# Nanobody substitutions at an acidic helical site on a halobacterial winged helix-turn-helix regulator

A surface crowded with carboxylates poses a chemical problem for a binder. These groups are strongly hydrated, and covering them is costly unless new polar partners replace the water. The site examined here, on a winged helix-turn-helix transcriptional regulator from Halobacteria, was largely helical and rich in glutamate, with leucines and a few basic residues interspersed. A structure prediction model supplied every structure and every effect on binding described below, and none was measured.

Target sequence: MVSEDVRKLVGRKRTLEILELLSEQGTLNYSEIEDTINSSSETISTALKLLVSHGLVQRIEQSSRNVQYESTESGKRFLDTLEEIERILSD

Starting nanobody: QVQLVESGGGLVQAEGSLRLSCLVSGDARLRLVMGWYRQAPGKQREFVARIARYLGIKYADSVRGRFTISKDNSKKTLYLQMGSLQPEDTAVYYCRLFWRGEYWGQGTQVTVSS

Modelled complex:
Amino acid sequence: MVSEDVRKLVGRKRTLEILELLSEQGTLNYSEIEDTINSSSETISTALKLLVSHGLVQRIEQSSRNVQYESTESGKRFLDTLEEIERILSD
Amino acid sequence: QVQLVESGGGLVQAEGSLRLSCLVSGDARLRLVMGWYRQAPGKQREFVARIARYLGIKYADSVRGRFTISKDNSKKTLYLQMGSLQPEDTAVYYCRLFWRGEYWGQGTQVTVSS
């Protein structure tokens, strides 16, 4: 059975876009993510919280004014697995 | 292990066309995000184009409308179709895979004569 958490992760375009962006760019702060993702700040913030809560993205607070995000090993594996699923559906 | 092998570079006259290829070997799966970068003599490596499943396709402003990125999953190959080439496009072109580290090809030289 597919959990509600899995449905939220794969069913929200912004979570996948953010995860993919971090895979491409490495470590980014919130403003850099917001500048790239064409969505409201609330939607981006909600997606980031979801990704961090599931360990797919790591929030790194280097100082009170320097918070950054990057994909984790699990986040990279999540995207790899999604690519495999997409290939199966295209066969 | 993953290997990237570029081909298709060469000498071409201004306004000409070339198609670059990047064959992905080793781990057979083509990854979600792949791209092309280039480096002219004395300059830093710069972004050219990227293709991604969710983020889509992005081009550097300098090549938009002239270059087309694509991939063929069955052949495990990334392409860059370059049209309306100018001398400023002269560079070594690199294929890049965005997956768990730095995966770059060896590069292929493109030289555009005026």
């Amino acid at each position: 059975m597919v959990s509600e958490d899995v449905r939220k992760l794969v069913g929200r375009k912004r979570t996948l876009e953010i995860l993919e962006l971090l895979s491409e760019q490495g470590t980014l702060n919130y403003s850099e993510i917001e500048d790239t993702i064409n969505s409201s700040s609330e939607t981006i913030s909600t997606a980031l919280k979801l990704l961090v809560s599931h360990g797919l993205v790591q929030r790194i607070e280097q100082s009170s004014r320097n918070v950054q995000y990057e994909s984790t090993e699990s986040g990279k594996r999540f995207l790899d697995t999604l690519e495999e699923i997409e290939r199966i559906l295209s066969d | 292990q993953v290997q990237l092998v570029e081909s298709g570079g060469g000498l071409v006259q201004a306004e000409g066309s070339l198609r670059l290829s990047c064959l992905v070997s080793g781990d057979a799966r083509l990854r979600l995000v792949m791209g092309w970068y280039r480096q002219a003599p004395g300059k830093q490596r710069e972004f050219v184009a990227r293709i991604a499943r969710y983020l889509g396709i992005k081009y550097a402003d300098s090549v938009r409308g002239r270059f087309t990125i694509s991939k063929d999953n069955s052949k495990k190959t990334l392409y860059l179709q370059m049209g309306s080439l100018q001398p400023e496009d002269t560079a070594v072109y690199y294929c890049r895979l965005f997956w768990r580290g730095e995966y770059w090809g060896q590069g292929t030289q493109v030289t555009v004569s005026s």

Residues are numbered sequentially along each chain, without an antibody numbering scheme. In the starting model, nanobody CDR1 reached target L79, E83 and E84 and also lay against E20 and E24. CDR2 covered the helix bearing L16, E17, E20 and E24, while CDR3 met E24 and D80. Each variant was built on and compared with the current lead, initially this starting design. All substitutions were in the nanobody.

## L55Y and W99Y

The variant combining L55Y in CDR2 with W99Y in CDR3 was predicted to bind worse. L55 had rested against target E17, E20 and L21, with a backbone hydrogen bond to E20, and W99 had contacted and hydrogen-bonded to D80. The variant could not be placed reliably on the target, so neither tyrosine could be assessed, and both were discarded.

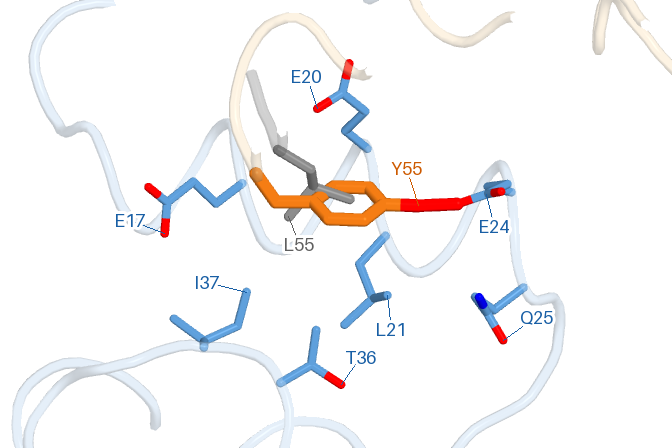
L55Y near target E17, E20, L21 and T36, with the old side chain in gray, the new one in orange and target residues in blue. Only one of the repeated predictions is pictured each time, with dashes for its possible hydrogen bonds; only those that persist from model to model count as bonds in the text.

## R31G and R50K

With R31G in CDR1 and R50K in CDR2, the nanobody was predicted to bind better. Position 31 only grazed target E83 before and after. K50 preserved the salt bridge to E24, though not the arginine's packing. Nanobody R96 also paired with E24, L32 reached E20, and L55 shifted from E20 toward T36, while the R29 bridge to E84 and the W99 hydrogen bond to D80 disappeared. Glycine may have let CDR1 settle differently, but credit could not be divided. The pair entered the current lead.

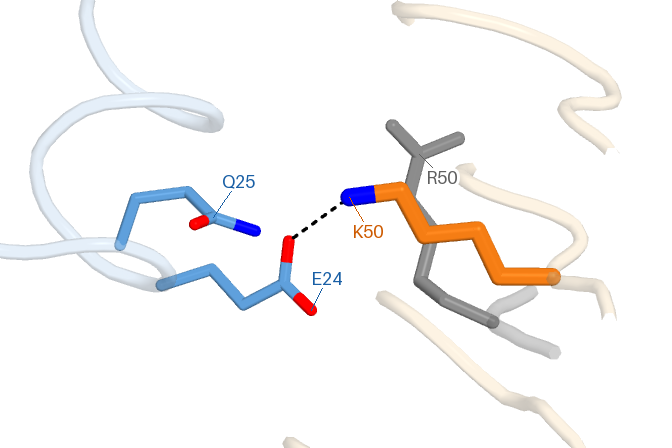
R50K beside target E24 and Q25.

## L32Y

L32Y, in CDR1, was predicted to bind better than the current lead. The leucine had lain against target E20, whereas tyrosine spanned E20 and L79. Its larger ring plausibly made better use of the nonpolar surface between the helices. Nanobody K50 gained packing with E24 and R100 a backbone hydrogen bond to D80, although the R96 bridge to E24 and the F98 contact with S23 lapsed. Y32 was carried forward.

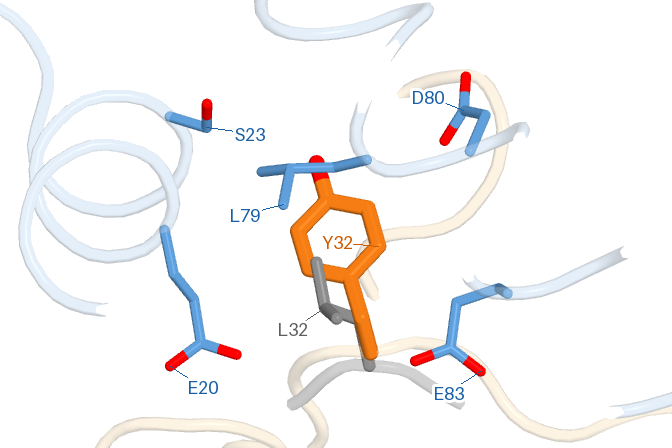
L32Y among target E20, S23, L79, D80 and E83.

## F98Y

Adding a hydroxyl in CDR3 through F98Y gave a variant predicted to bind worse. Phenylalanine had rested on target E24. Tyrosine kept this contact, added S23 and hydrogen-bonded to the E24 backbone, but nanobody D27 lost its salt bridge to R87. The new bond may not have repaid the cost of dehydrating the hydroxyl or shifting the loops. F98 was retained.

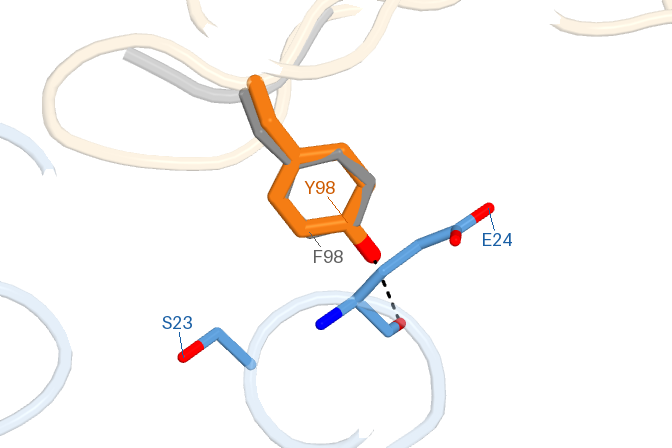
F98Y next to target S23 and E24.

## R29S and W99Y

Pairing R29S in CDR1 with W99Y in CDR3 produced a nanobody predicted to bind better. R29 had lain along target E83, E86 and R87 and formed a salt bridge with E83, whereas serine merely brushed E83 and R87. W99 had covered E83 and E84. Tyrosine stayed against E83 and hydrogen-bonded to E84 and R87, while nanobody Y32 lost contact with E20.

A phenolic hydroxyl can both donate and accept hydrogen bonds, which may suit neighbouring acidic and basic groups. Removing an arginine from beside R87 could also have helped. Both substitutions joined the current lead, and the contrast with the L55Y pairing showed that the outcome with W99Y depended on the accompanying sequence.

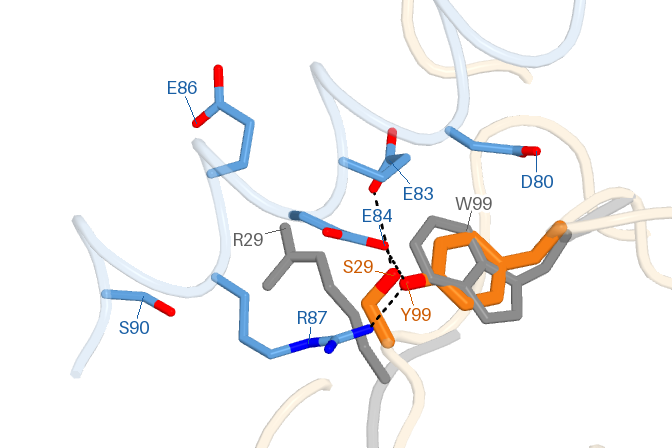
W99Y and R29S with target D80, E83, E84, E86, R87 and S90.

## D27E

Predicted binding was essentially unchanged by D27E in CDR1. The aspartate's salt bridge to target R87 vanished, and glutamate found no lasting partner, while nanobody Y99 gained contact with D80. The bridge therefore seemed dispensable, or its loss was offset. The current lead kept D27.

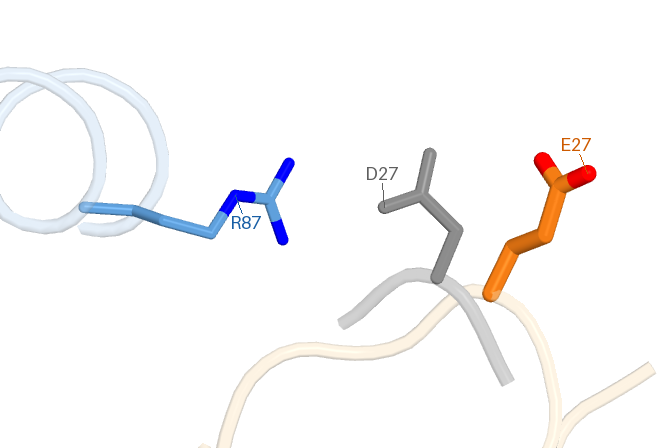
D27E and target R87.

## F98I

The single substitution F98I was predicted to bind far worse. Isoleucine gave up the ring's contact with target E24 and only skimmed S23. Nanobody L55 lost T36, and a renewed bridge from R96 to E24 did not compensate. A short, β-branched side chain probably could not cover the surface reached by phenylalanine, and it was not adopted.

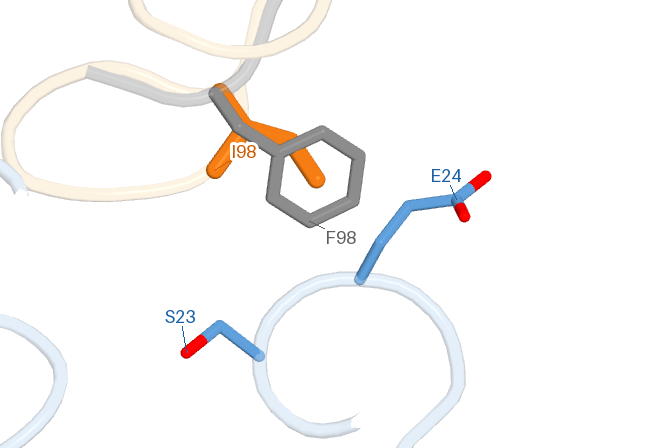
F98I beside target S23 and E24.

## Y54M and Y99N

Y54M in CDR2, together with Y99N in CDR3, was predicted to bind far worse and was set aside. Y54 had covered target L16, E17 and E20, with a backbone hydrogen bond to E20, while Y99 had engaged E83, E84 and R87. No dependable arrangement of the complex emerged. Removing an aromatic ring from each of these patches was a plausible cause, but the individual costs remained unknown.

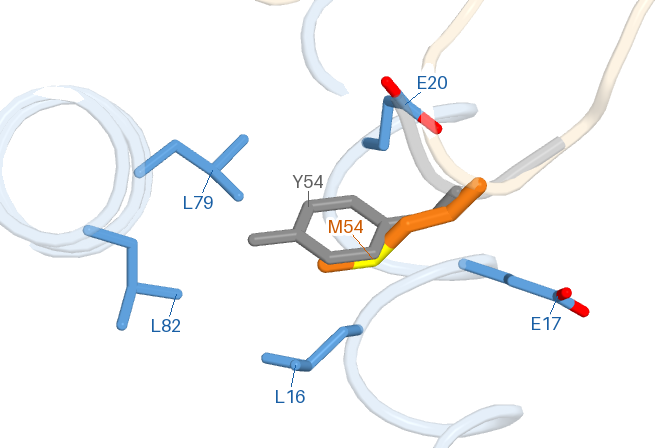
Y54M among target L16, E17, E20, L79 and L82.

## F98I and R100G

A variant carrying F98I and R100G, both in CDR3, was predicted to bind worse. I98 made only glancing contact with target S23 and E24. G100 kept the backbone hydrogen bond to D80 but lost the arginine's packing there and its bridge to E84. Nanobody Y32 regained E20, and R96 bonded to both the side chain and backbone of E24. The decline was smaller than with F98I alone, perhaps because glycine let the loop adjust. Neither substitution was kept.

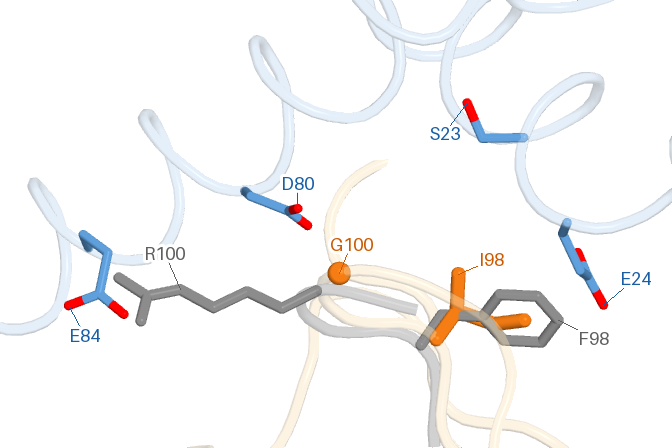
R100G and F98I with target S23, E24, D80 and E84.

## M34V and F98I

When M34V in CDR1 accompanied F98I, the nanobody was predicted to bind far worse, and the current lead stood. M34 had made no consistent target contact, whereas F98 had rested on E24. The variant's position on the target was too uncertain to interpret. Position 34 usually points into the nanobody core, but F98I had caused a large decline by itself, so no separate penalty could be assigned to valine.

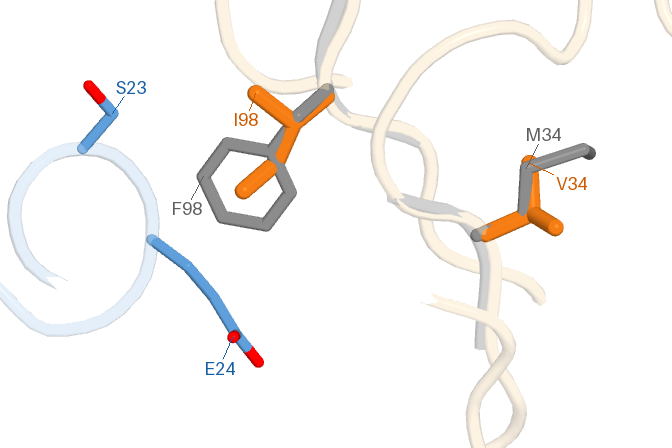
F98I and M34V with target S23 and E24, the variant being superimposed on the earlier design's pose.

## A28R and G31A

The CDR1 pair A28R and G31A was predicted to bind far worse. A28 had lightly touched target R87, and arginine placed a like charge beside it. Position 31 still only grazed E83. Nanobody Y99 lost its E83 contact and E84 hydrogen bond, and L55 lost T36, although R100 gained a bridge to E73. Charge repulsion, reduced backbone freedom at 31, or both may have disturbed the interface. The pair was dropped.

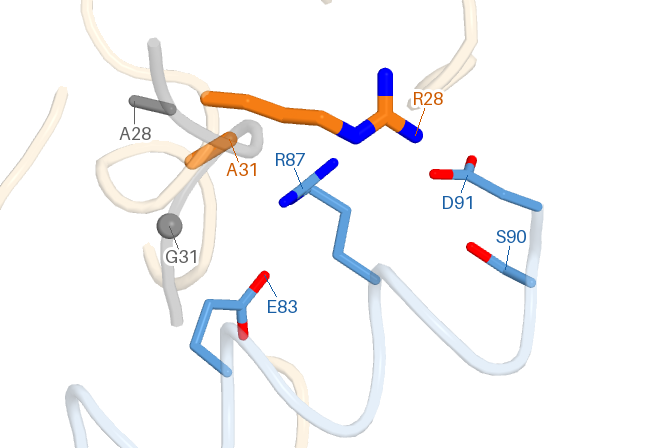
A28R and G31A near target E83, R87, S90 and D91.

## Y99H

On its own, Y99H was predicted to bind far worse. Histidine lay against target D80, abandoning the tyrosine's contact with E83 and its hydrogen bonds to E84 and R87. Nanobody Y32 gained D80, but R100 lost its E84 bridge and L55 lost T36. The smaller ring apparently lacked the reach of the phenol, so Y99 stayed in the current lead.

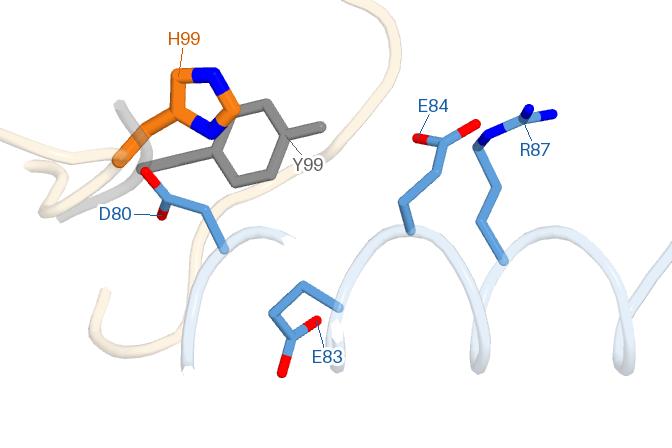
Y99H with target D80, E83, E84 and R87.

## Y32F and Y54F

Removing the hydroxyls through Y32F in CDR1 and Y54F in CDR2 yielded a variant predicted to bind worse. F32 kept target L79 but exchanged E83 for S23. F54 retained the tyrosine's contacts and extended to L79 and L82, and nanobody Y99 added packing with E84. These contacts did not explain the decline, since neither hydroxyl had shown a hydrogen bond to the target. Both tyrosines were retained.

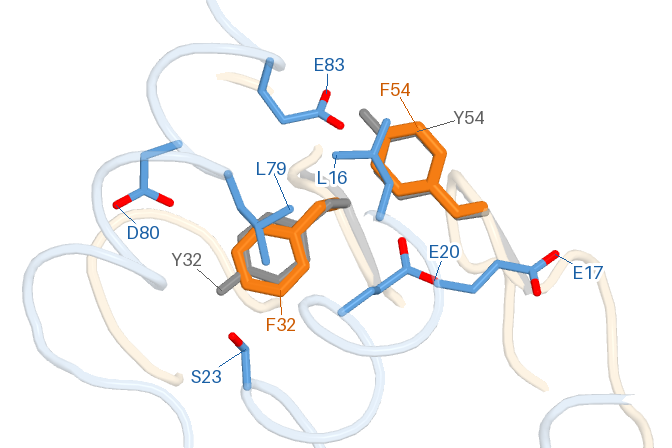
Y54F and Y32F among target L16, E17, E20, S23, L79, D80 and E83.

## L55P and Y99Q

L55P combined with Y99Q was predicted to bind far worse, and no trustworthy pose was obtained. L55 had contacted target E17, L21 and T36, and Y99 had engaged E83, E84 and R87. Proline has no amide hydrogen and may have disrupted the backbone bond from position 55 to E20, while glutamine removed the ring at 99. Their effects could not be separated, and neither was carried forward.

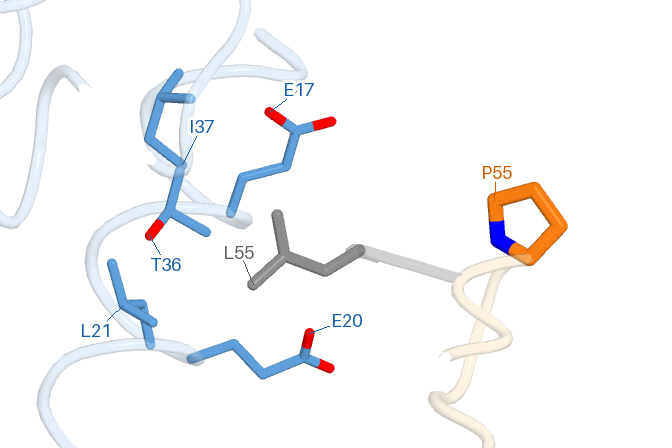
L55P with target E17, E20, L21, T36 and I37, the variant being overlaid on the earlier design's pose.

## Y32H and V33I

With the adjacent CDR1 substitutions Y32H and V33I, the nanobody was predicted to bind worse. Histidine held target L79 but lost E83, while isoleucine contacted E20 and E24 as valine had. Nanobody L55 moved from T36 toward E20, and Y99 gained packing with E84. Reduced coverage at 32 or extra bulk at 33 could have been responsible. The current lead was unchanged.

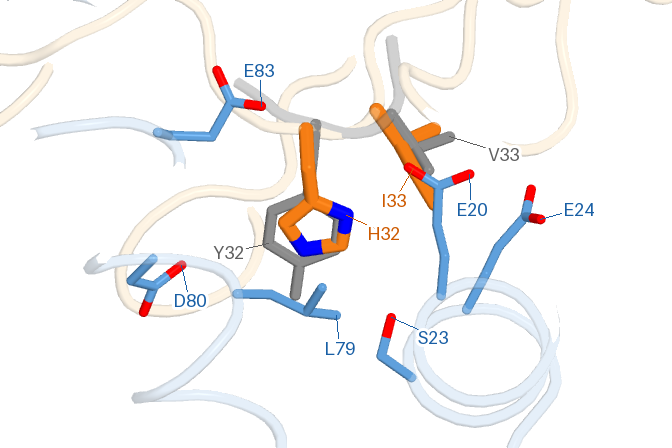
Y32H and V33I with target E20, S23, E24, L79, D80 and E83.

## F98M and Y99Q

Replacing neighbouring CDR3 rings through F98M and Y99Q gave a design predicted to bind worse, and it was not retained. Methionine preserved the contact with target E24, but glutamine left E83, E84 and R87 and only brushed D80. Nanobody R100 lost its E84 bridge and L55 lost T36, while R96 paired with E24. The contact changes pointed toward position 99, although methionine was never tested alone.

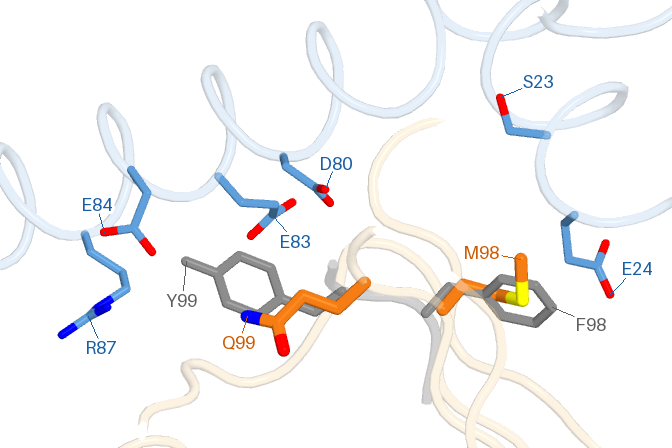
Y99Q and F98M with target S23, E24, D80, E83, E84 and R87.

## L55Y and R100K

The combination of L55Y and R100K was predicted to bind far worse. Y55 left target L21 and T36 for K13 and R14, kept E17, and moved its backbone hydrogen bond from E20 to E17. K100 left D80 and E84 and lay loosely near E24 and Q25. Nanobody K50 lost packing with E24, while Y32 regained E20. These shifts suggested a reoriented nanobody, possibly because tyrosine fitted poorly in the leucine's place, though lysine may have contributed. Both substitutions were discarded.

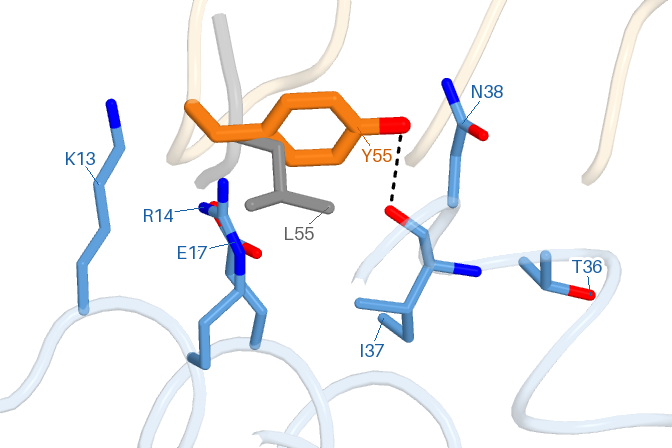
L55Y near target K13, R14, E17, T36, I37 and N38, with the old binder overlaid on the new pose.

## The resulting design and the preferences of the site

The best design overall carried R29S, R31G, L32Y, R50K and W99Y. It was predicted to bind far better than the starting nanobody, and its interface was modelled with confidence.

Final nanobody: QVQLVESGGGLVQAEGSLRLSCLVSGDASLGYVMGWYRQAPGKQREFVAKIARYLGIKYADSVRGRFTISKDNSKKTLYLQMGSLQPEDTAVYYCRLFYRGEYWGQGTQVTVSS

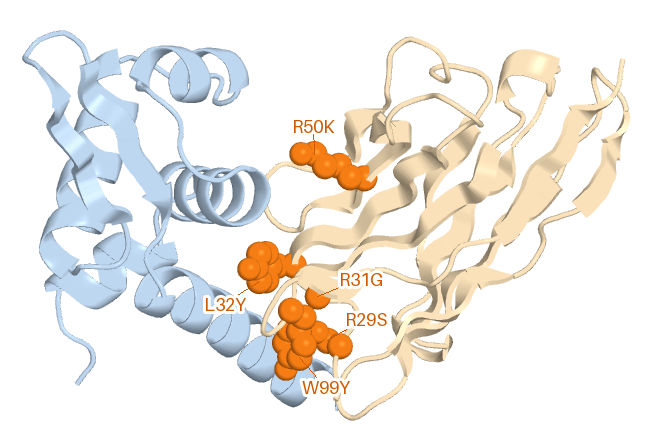
The whole final complex, with the target in pale blue, the nanobody in pale orange and side chains that differ from the start as orange spheres.

The predictions favored aromatic side chains laid across this acidic surface. The clearest evidence came from single substitutions in the nanobody. Tyrosine was preferred to leucine at 32, where it finally covered target L79 and E83. Phenylalanine was preferred to tyrosine and especially isoleucine at 98, against E24. Tyrosine was strongly preferred to histidine at 99, where it rested on E83 and hydrogen-bonded to E84 and R87.

The favored design also used the backbone of nanobody residues 53 to 55 to hydrogen-bond with target E20. Y54 lay over L16 and E17, L55 against L21 and T36, and the compact V33 against E20 and E24. Nanobody K50, R53 and R100 paired with target E24, E83 and E84, respectively, and D27 made an apparently optional bridge to R87. Apart from D27, these positions were changed only in combination or not at all, so their individual requirements were less certain.

The predictions disfavored smaller side chains at 98 and 99 and, more tentatively, tyrosine or proline at 55, removal of the tyrosine hydroxyls at 32 and 54, and arginine at 28 beside target R87. An added salt bridge or hydrogen bond did not by itself improve predicted binding. The favored binder kept its rings and the CDR2 backbone seated together, with charged groups meeting complementary partners around them.